Biochemist: The target is a bacterial RelE/ParE family toxin from a type II toxin-antitoxin system, with this sequence: MQCTTHYPTREKVISRTTLRLTDAAASDLAEIWKHIAVEASEEIATRFLTCVVARFDQVLRFPMSGSPRPQLATHLRVIFHDNYAIYYLPRLNEIVIVRVLHGSRDLEAIAEEEGFAL

The starting minibinder, 92 residues long, is: QEAVELTFTLKSGKTVTLRISGENAEFYYGIARSIIDYLRSGNENALNSAIEILRRLGKKTGKEKKAEEAVKALKKDPEKFLELLEKELEKQ

A model of the two together, with the target as the first chain:
């Protein structure tokens, strides 16, 4: 899996917005890494996660660029990378990465059991 | 606000370069990024995100009918839509 996002000119986010991952999001990323590492290789898994984390910079630059998902949680937004959904909350001075889930997951069941907790 | 560039090579071999800045930059970035994601992955959720963001822009600007026309064009030919968007962004 190769990261396909290439910007000819890259600007660092200079805003005072910080990025935070929930414990659930961190666990999601760990599980994705393990899954790909077993199915392909550690090198492929690490490269894929690098691409996913690079999309967090997009959210920091453009917090409102994702699609709203109010049915899952108030103010929740989503962007996609490959078949993974990156759920986040844009707050005043921080972006919270809430979950990173494969598109086949049952979102309603996940919301009821683990939630999209902050 | 500084401009952000998104590039994408169409199946024709032509490279589209979208220079995004200005008042509605977050909407245009979300739209363009989502279309590119759809074209690269085939993930229909990405196309649906582009559509949703187009509609939000229409509501914000009071141009809901124009947004629905854009949605139809996007669904018909996403690559052509990116070409047209490139031209619109250049005419800032």
């Amino acid at each position: 899996m190769q990261c396909t996002t290439h910007y000819p000119t890259r600007e660092k986010v200079i805003s005072r917005t910080t990025l935070r991952l929930t414990d659930a999001a961190a666990s999601d990323l760990a599980e994705i890494w393990k899954h790909i590492a077993v199915e392909a290789s550690e090198e492929i898994a690490t490269r894929f996660l690098t691409c996913v984390v690079a999309r967090f910079d997009q959210v920091l630059r453009f917090p409102m660029s994702g699609s709203p998902r109010p049915q899952l949680a108030t103010h929740l937004r989503v962007i996609f990378h490959d078949n993974y959904a990156i759920y986040y909350l844009p707050r005043l001075n921080e972006i919270v990465i809430v979950r990173v889930l494969h598109g086949s997951r049952d979102l309603e069941a996940i919301a009821e059991e683990e939630g999209f907790a902050l | 606000q500084e401009a952000v560039e998104l590039t994408f090579t169409l199946k024709s071999g032509k490279t589209v370069t979208l220079r995004i800045s200005g008042e509605n930059a977050e909407f245009y970035y979300g739209i363009a990024r989502s279309i590119i994601d759809y074209l690269r992955s085939g993930n229909e959720n990405a196309l649906n995100s582009a559509i949703e963001i187009l509609r939000r822009l229409g509501k914000k600007t009071g141009k809901e009918k124009k947004a629905e026309e854009a949605v139809k064009a996007l669904k018909k030919d996403p690559e052509k839509f990116l070409e047209l968007l490139e031209k619109e962004l250049e005419k800032q």

Where do they meet?

Structural biologist: Every structure and binding verdict here comes from computation, not from experiment. The binder's first helix lies against target Arg55, Gln58, Phe62 and Met64. Its second helix meets target Ser67, Pro68, Arg69 and Phe80, the loop between those helices reaches target Asp82, and its first strand touches target Tyr7, Arg61 and Phe62. Each design is compared with the template, meaning the best design so far, initially the starting one.

Biochemist: Is binding impaired by Ile53Val?

Structural biologist: Yes, it is predicted to be impaired. In the binder's second helix, either side chain only grazes target Ser65 and Ser67. Valine may fill the space less well, but the contacts show no clear cause.

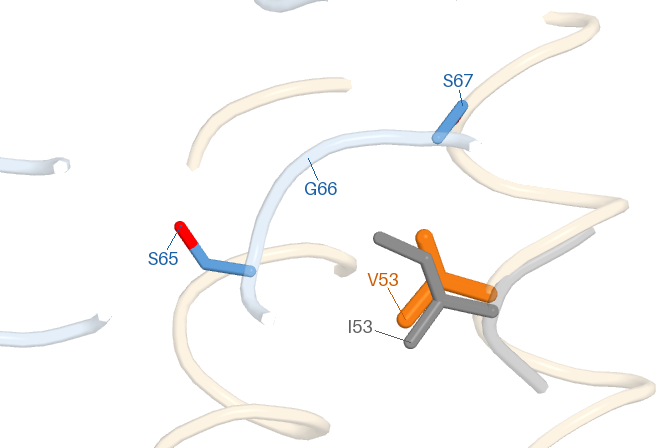
Ile53Val near target Ser65, Gly66 and Ser67, with the old side chain gray, the new one orange and target residues blue. Dashes in these pictures mark polar contacts in a single prediction; the text counts only contacts that most of the models share.

Biochemist: Tell me if Glu2Asp + Ala46Val compromises binding.

Structural biologist: Yes, predicted binding is compromised. Asp2, in the binder's opening loop, trades a backbone hydrogen bond to target Arg61 for a salt bridge, and Val46 in the second helix presses more fully against target Phe80. However, binder Asn43 loses its hydrogen bond to the backbone of target Asp82, which may outweigh the gains.

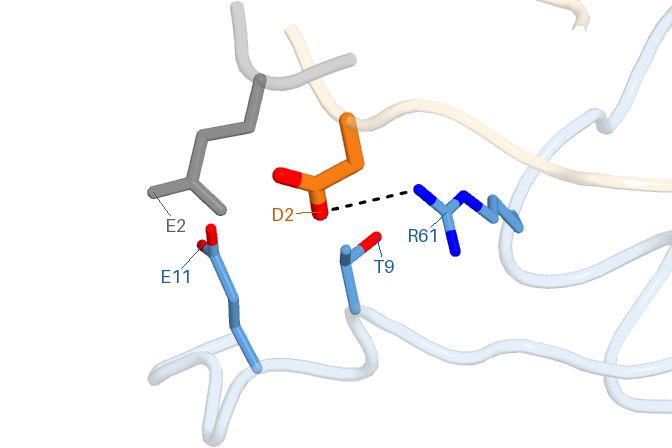
Glu2Asp with target Thr9, Glu11 and Arg61.

Biochemist: How should Gly30Lys rank against the template?

Structural biologist: Far below it in predicted binding, with no reliable docked arrangement. Gly30 in the binder's first helix sits just off target Ser65. Having no side chain, glycine probably permits a close approach that lysine obstructs.

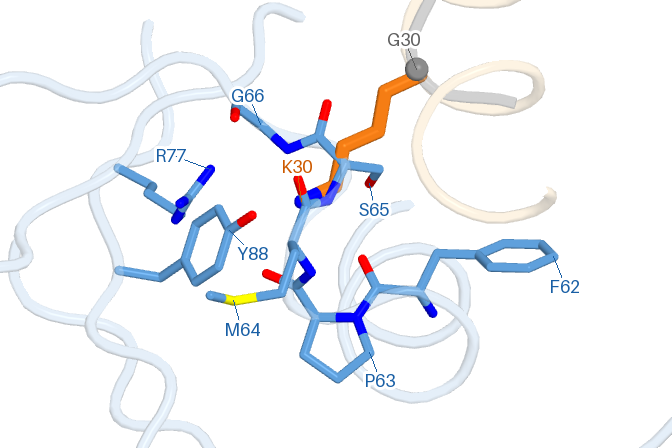
Gly30Lys laid onto the earlier pose, with target Phe62, Met64, Ser65 and Arg77.

Biochemist: True or false: Glu26Trp + Arg56Met weakens binding.

Structural biologist: True, it is predicted to be much weaker, and its placement is uncertain. In the template, first-helix Glu26 rests against target Phe62 and Met64 and hydrogen-bonds to the Met64 backbone, while second-helix Arg56 touches target Pro68. Tryptophan may be too bulky, though neither substitution is isolated.

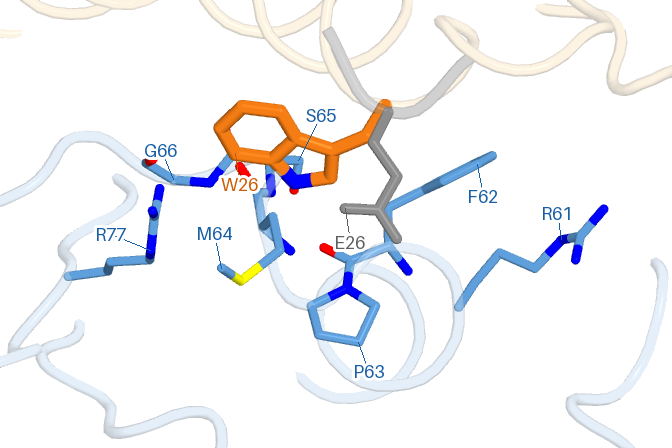
Glu26Trp laid onto the earlier pose, with target Phe62, Met64 and Ser65.

Biochemist: Does Asn43Ser + Ile53Tyr impair binding?

Structural biologist: Yes, severely, in a prediction that finds no convincing complex. Serine may be too short to keep the binder loop's hydrogen bond to target Asp82, and tyrosine may crowd target Ser65 and Ser67. Either could be responsible.

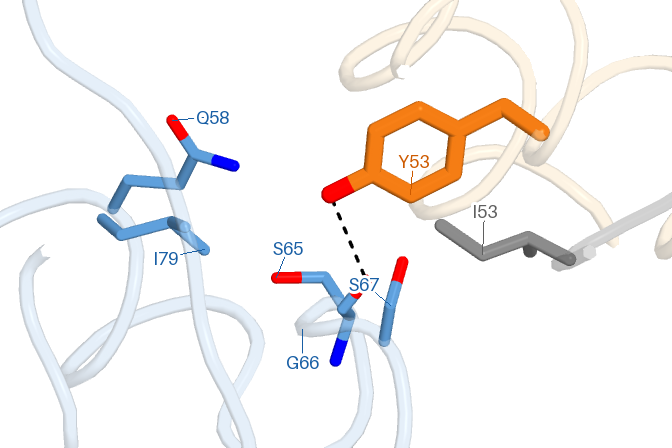
Ile53Tyr with target Ser65, Gly66, Ser67 and Ile79.

Biochemist: Tell me whether Ala46Lys compromises binding.

Structural biologist: It does, heavily, by prediction, and the binder has no dependable position. Binder Ala46 just brushes target Phe80, so a long, charged side chain probably cannot fit beside that ring.

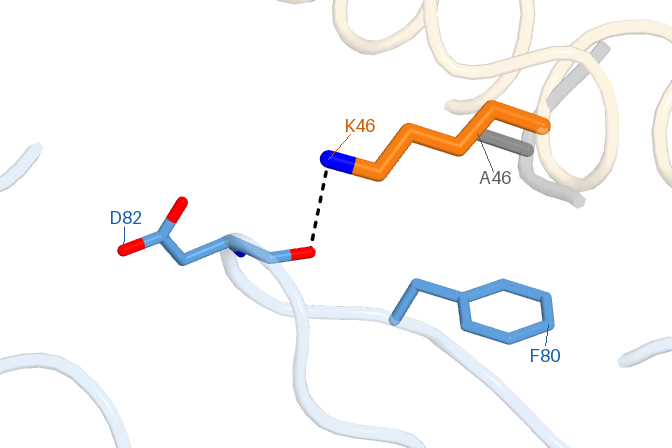
Ala46Lys with target Phe80 and Asp82.

Biochemist: Where does Asp37Thr + Arg40Lys rank?

Structural biologist: Above the template in predicted binding, so it becomes the new template. Both positions are in the binder's first helix. Asp37 forms a salt bridge with target Arg55, whereas Thr37 hydrogen-bonds to the backbone of target Phe80 and lies against Phe80 and His81. Lys40 meets target Gln2, where arginine skims Thr4 and Thr5. Threonine's hydroxyl and methyl plausibly suit a backbone flanked by rings, but the credit belongs to the pair.

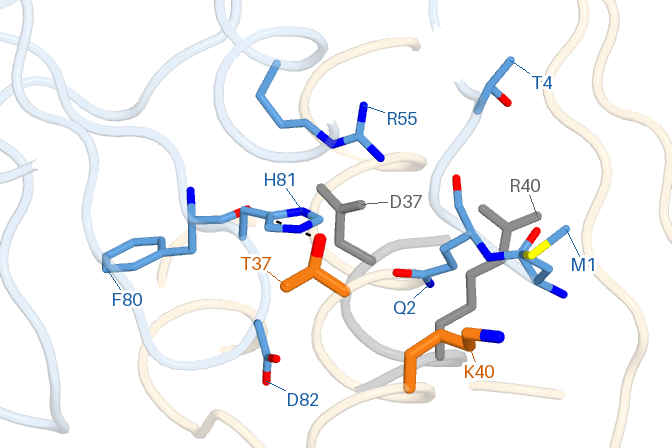
Asp37Thr + Arg40Lys with target Gln2, Arg55, Phe80 and His81.

Biochemist: True or false: Glu2Ser + Ile36Leu makes a weaker binder.

Structural biologist: True, as modelled. Binder position 2 stays marginal to target Arg61, and first-helix position 36 has no lasting target contact with either residue. Yet the binder shifts, and its Arg33 stops leaning on target Arg55, so the effect may be indirect.

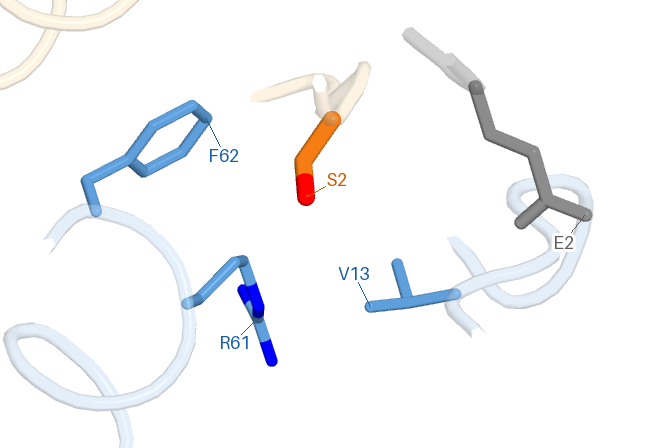
Glu2Ser with target Val13, Arg61 and Phe62, the old binder laid onto the new pose.

Biochemist: Is binding impaired by Tyr29Glu + Arg56Glu?

Structural biologist: No, predicted binding is preserved, and the template stays. Glu29 in the binder's first helix keeps tyrosine's contacts with target Gln58 and Phe62, adding a hydrogen bond to Tyr7 and a salt bridge to Arg61. Glu56 turns a like-charge encounter with target Arg77 into a salt bridge. Losing the aromatic ring, and binder Val4's contact with target Phe62, may offset these gains.

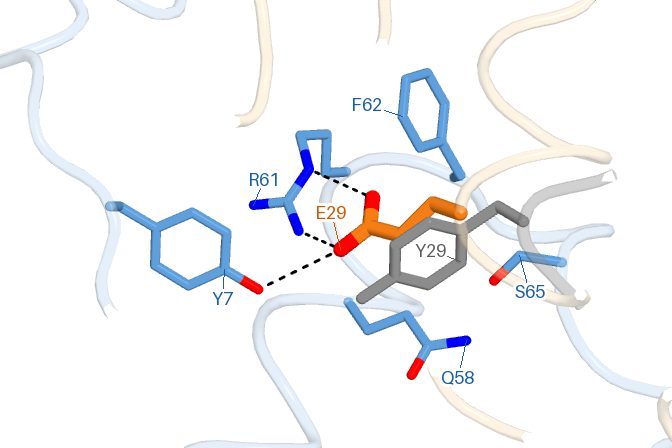
Tyr29Glu with target Tyr7, Gln58, Arg61 and Phe62.

Biochemist: Tell me if Arg56Asn compromises binding.

Structural biologist: It doesn't; it strengthens predicted binding and is carried forward. Binder Arg56 rests on target Pro68 but brings its positive charge near target Arg77. Neutral asparagine hardly reaches Pro68, so relief from repulsion seems to be worth more than the lost packing.

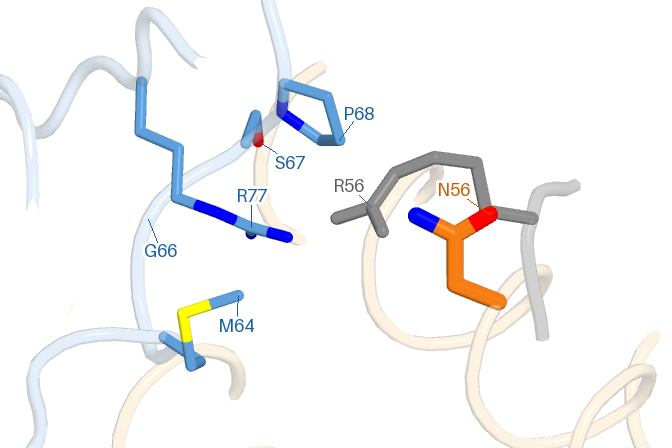
Arg56Asn with target Pro68 and Arg77.

Biochemist: How should Glu2Tyr + Asn56Phe be ranked?

Structural biologist: Below the template in computed binding. Tyr2 gives up glutamate's contact with target Glu11 and only skims Thr9 and Arg61, while Phe56 finds no stable partner. Binder Ala25 and Ala46 also lose touch with target Phe62 and Phe80, respectively. Despite some new contacts elsewhere, neither ring finds a useful surface.

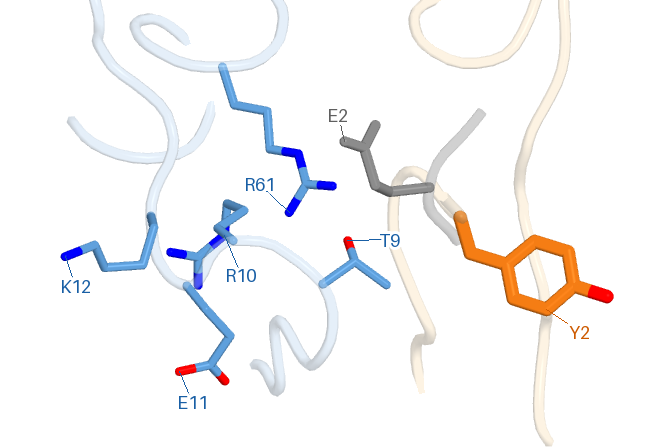
Glu2Tyr with target Thr9, Glu11 and Arg61.

Biochemist: True or false: Glu26Asp + Asn56Glu weakens binding.

Structural biologist: False, it is predicted to bind more strongly and becomes the template. Asp26 keeps the contacts with target Phe62 and Met64, including the backbone hydrogen bond. Glu56 lies against target Pro68 and forms a salt bridge with Arg77, while binder Glu52 and Ile53 settle against target Ser67 and Gly66, respectively. Charge pairing is a plausible contributor, though the shorter Asp26 may matter too.

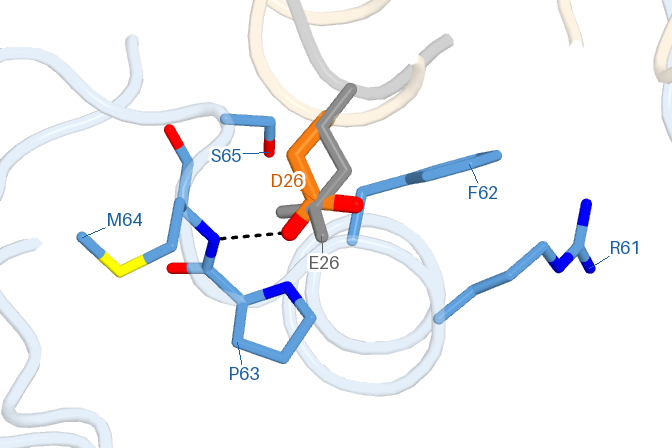
Glu26Asp with target Phe62, Met64 and Ser65.

Biochemist: Does Leu6Phe + Arg33Asp impair binding?

Structural biologist: No, the prediction is about unchanged, so the template stands. Phe6 on the binder's first strand reaches target His6, where leucine now has no consistent contact. First-helix Arg33 lies along target Gln58 and the like-charged Arg55; Asp33 instead forms a salt bridge with Arg55 and hydrogen-bonds to His6 and Gln58. The contacts don't explain why this brings no gain.

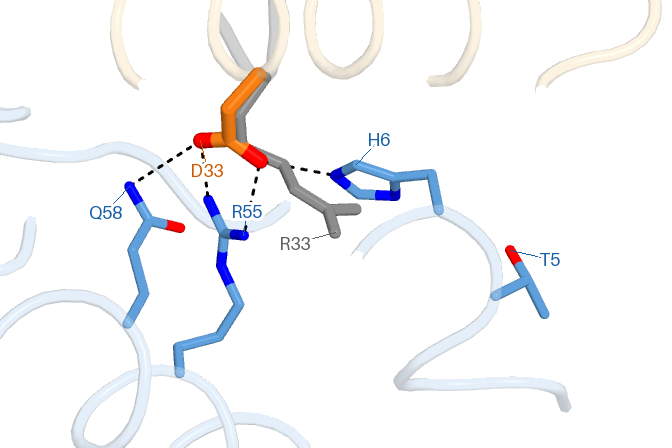
Arg33Asp with target His6, Arg55 and Gln58.

Biochemist: Tell me whether Arg33Gln + Glu56Arg compromises binding.

Structural biologist: Yes, predicted binding is badly compromised. Gln33 keeps target Gln58 but loses Arg55, and Arg56 replaces the salt bridge to target Arg77 with repulsion. The binder shifts, and its Glu52 and Ile53 lose their packing along target Gly66 and Ser67. The charge reversal fits the earlier behavior of position 56, but isn't isolated here.

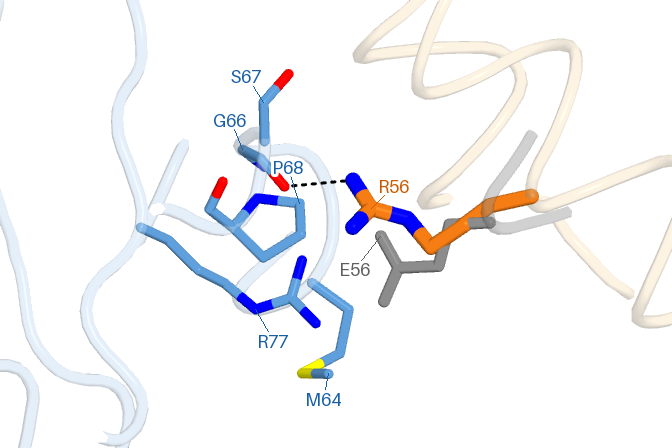
Glu56Arg with target Ser67, Pro68 and Arg77.

Biochemist: Where does Asp26Pro + Arg33Gln rank?

Structural biologist: Below the template, by prediction. Pro26 still touches target Phe62 and Met64 but cannot keep the hydrogen bond to the Met64 backbone, and binder Glu56 slips off target Pro68. Gln33 retains contact with target Arg55 and Gln58. The missing bond is a likely cause, although glutamine appears in both weakened designs.

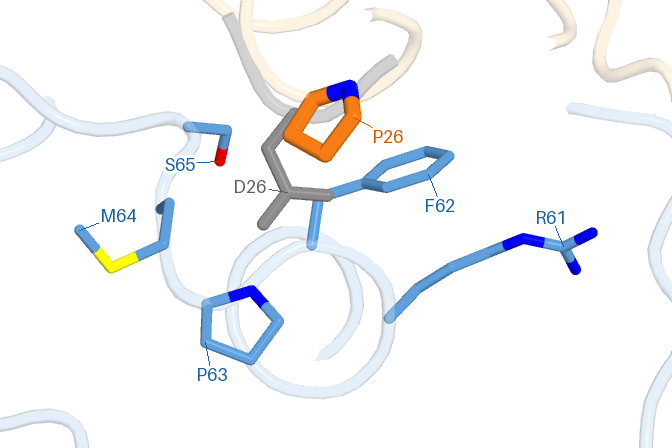
Asp26Pro with target Phe62, Pro63 and Met64.

Biochemist: True or false: Leu6Ser makes a weaker binder.

Structural biologist: False; its predicted binding barely shifts, and the template is kept. Binder Leu6 has no persistent target contact and serine merely brushes target His6, so there seems little to lose.

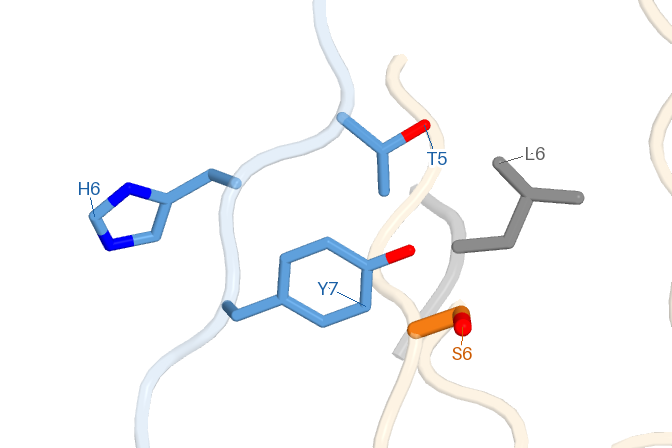
Leu6Ser with target Thr5, His6 and Tyr7.

Biochemist: Is binding impaired by Ala3Ser?

Structural biologist: No, it is expected to be preserved, leaving the template as it is. Ala3 in the binder's opening loop doesn't engage the target, and serine only fleetingly meets target Pro8.

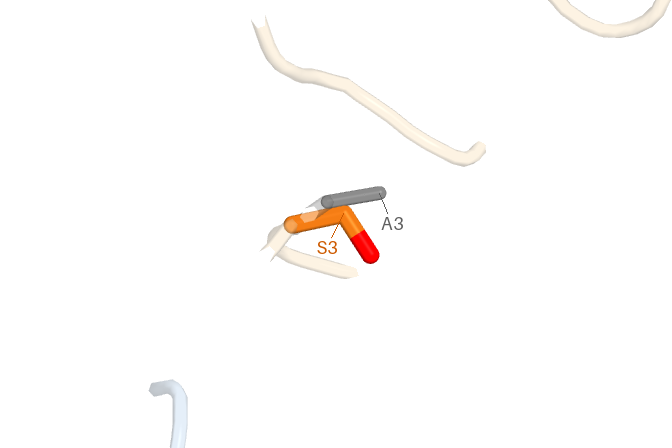
Ala3Ser, with no target residue close enough to be drawn.

Biochemist: Tell me if Lys40Arg compromises binding.

Structural biologist: No, modelled binding is intact, with no change of template. Lysine grazes target Thr5, while arginine touches and hydrogen-bonds to Thr4, though binder Glu56 loses contact with target Pro68. This reversal's neutrality suggests that Thr37 supplies most of the earlier pair's gain.

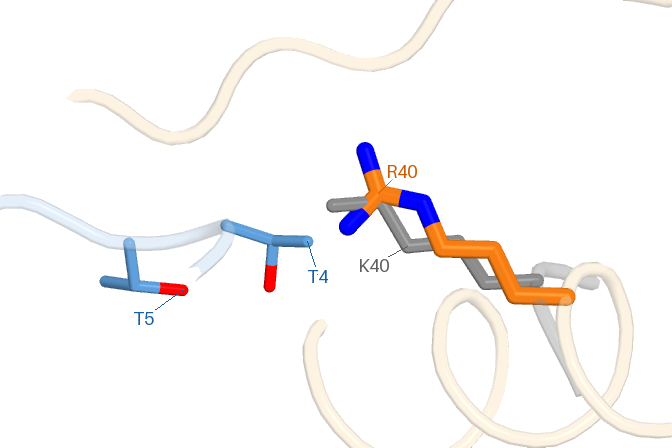
Lys40Arg with target Thr4 and Thr5.

Biochemist: How should Arg33Ser + Asn45Gly be ranked?

Structural biologist: Level with the template in predicted binding, so it isn't adopted. Ser33 trades packing against target Arg55 and Gln58 for a hydrogen bond to Gln58, and removes the like-charge pairing. Gly45 in the second helix gives up most of asparagine's contact with target Phe80. Both may be minor, or they may cancel.

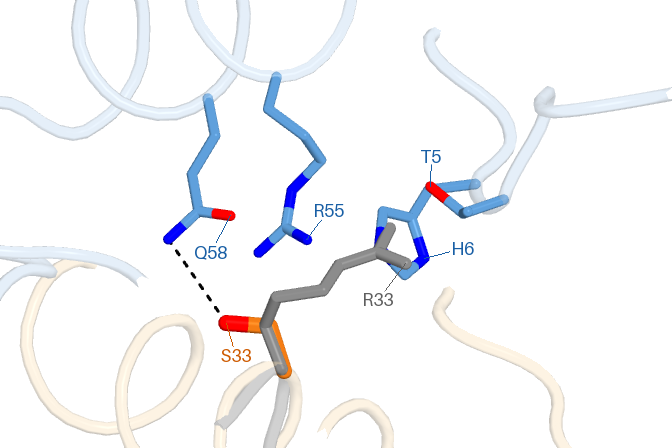
Arg33Ser with target His6, Arg55 and Gln58.

Biochemist: Which design is best overall?

Structural biologist: The one carrying Glu26Asp + Asp37Thr + Arg40Lys + Arg56Glu, which has a confidently modelled interface and is predicted to bind far better than the start. Its sequence is: QEAVELTFTLKSGKTVTLRISGENADFYYGIARSIITYLKSGNENALNSAIEILRELGKKTGKEKKAEEAVKALKKDPEKFLELLEKELEKQ

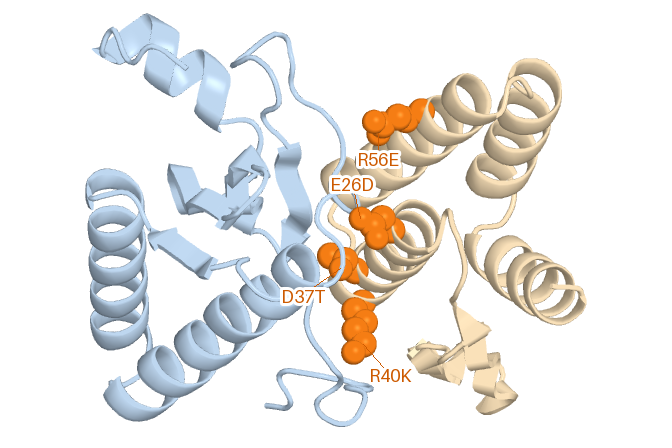
The whole final complex, target pale blue and binder pale orange, with side chains that differ from the start as orange spheres.

Biochemist: What does this target want from a binder?

Structural biologist: The predictions favor a close fit along the target loop from Phe62 to Arg69. Binder position 26 does best with a compact acid that hydrogen-bonds to the target's Met64 backbone, with Tyr29 against target Gln58 and Phe62. Opposite target Gly66 and Ser67, they favor Ile53, alongside Ser49 and Glu52 as hydrogen-bonding partners for Ser67. Acids in the binder's second helix complement the target's arginines: Glu52 pairs with Arg69, and Glu56 with Arg77.

Around target Phe80 and Asp82, the favored arrangement has Thr37 against the ring, a small Ala46 beside it, and Asn43 bonded to the Asp82 backbone. Binder positions 3, 6 and 40 look more forgiving, and designs with aspartate or serine at 33 hold level, so extra polar contacts alone promise little.

The predictions argue against lysine in place of binder Gly30 or Ala46, valine at 53, and a positive charge at 56. Large rings at 26 or 53 and proline at 26 also look unfavorable, though each appears only alongside another substitution.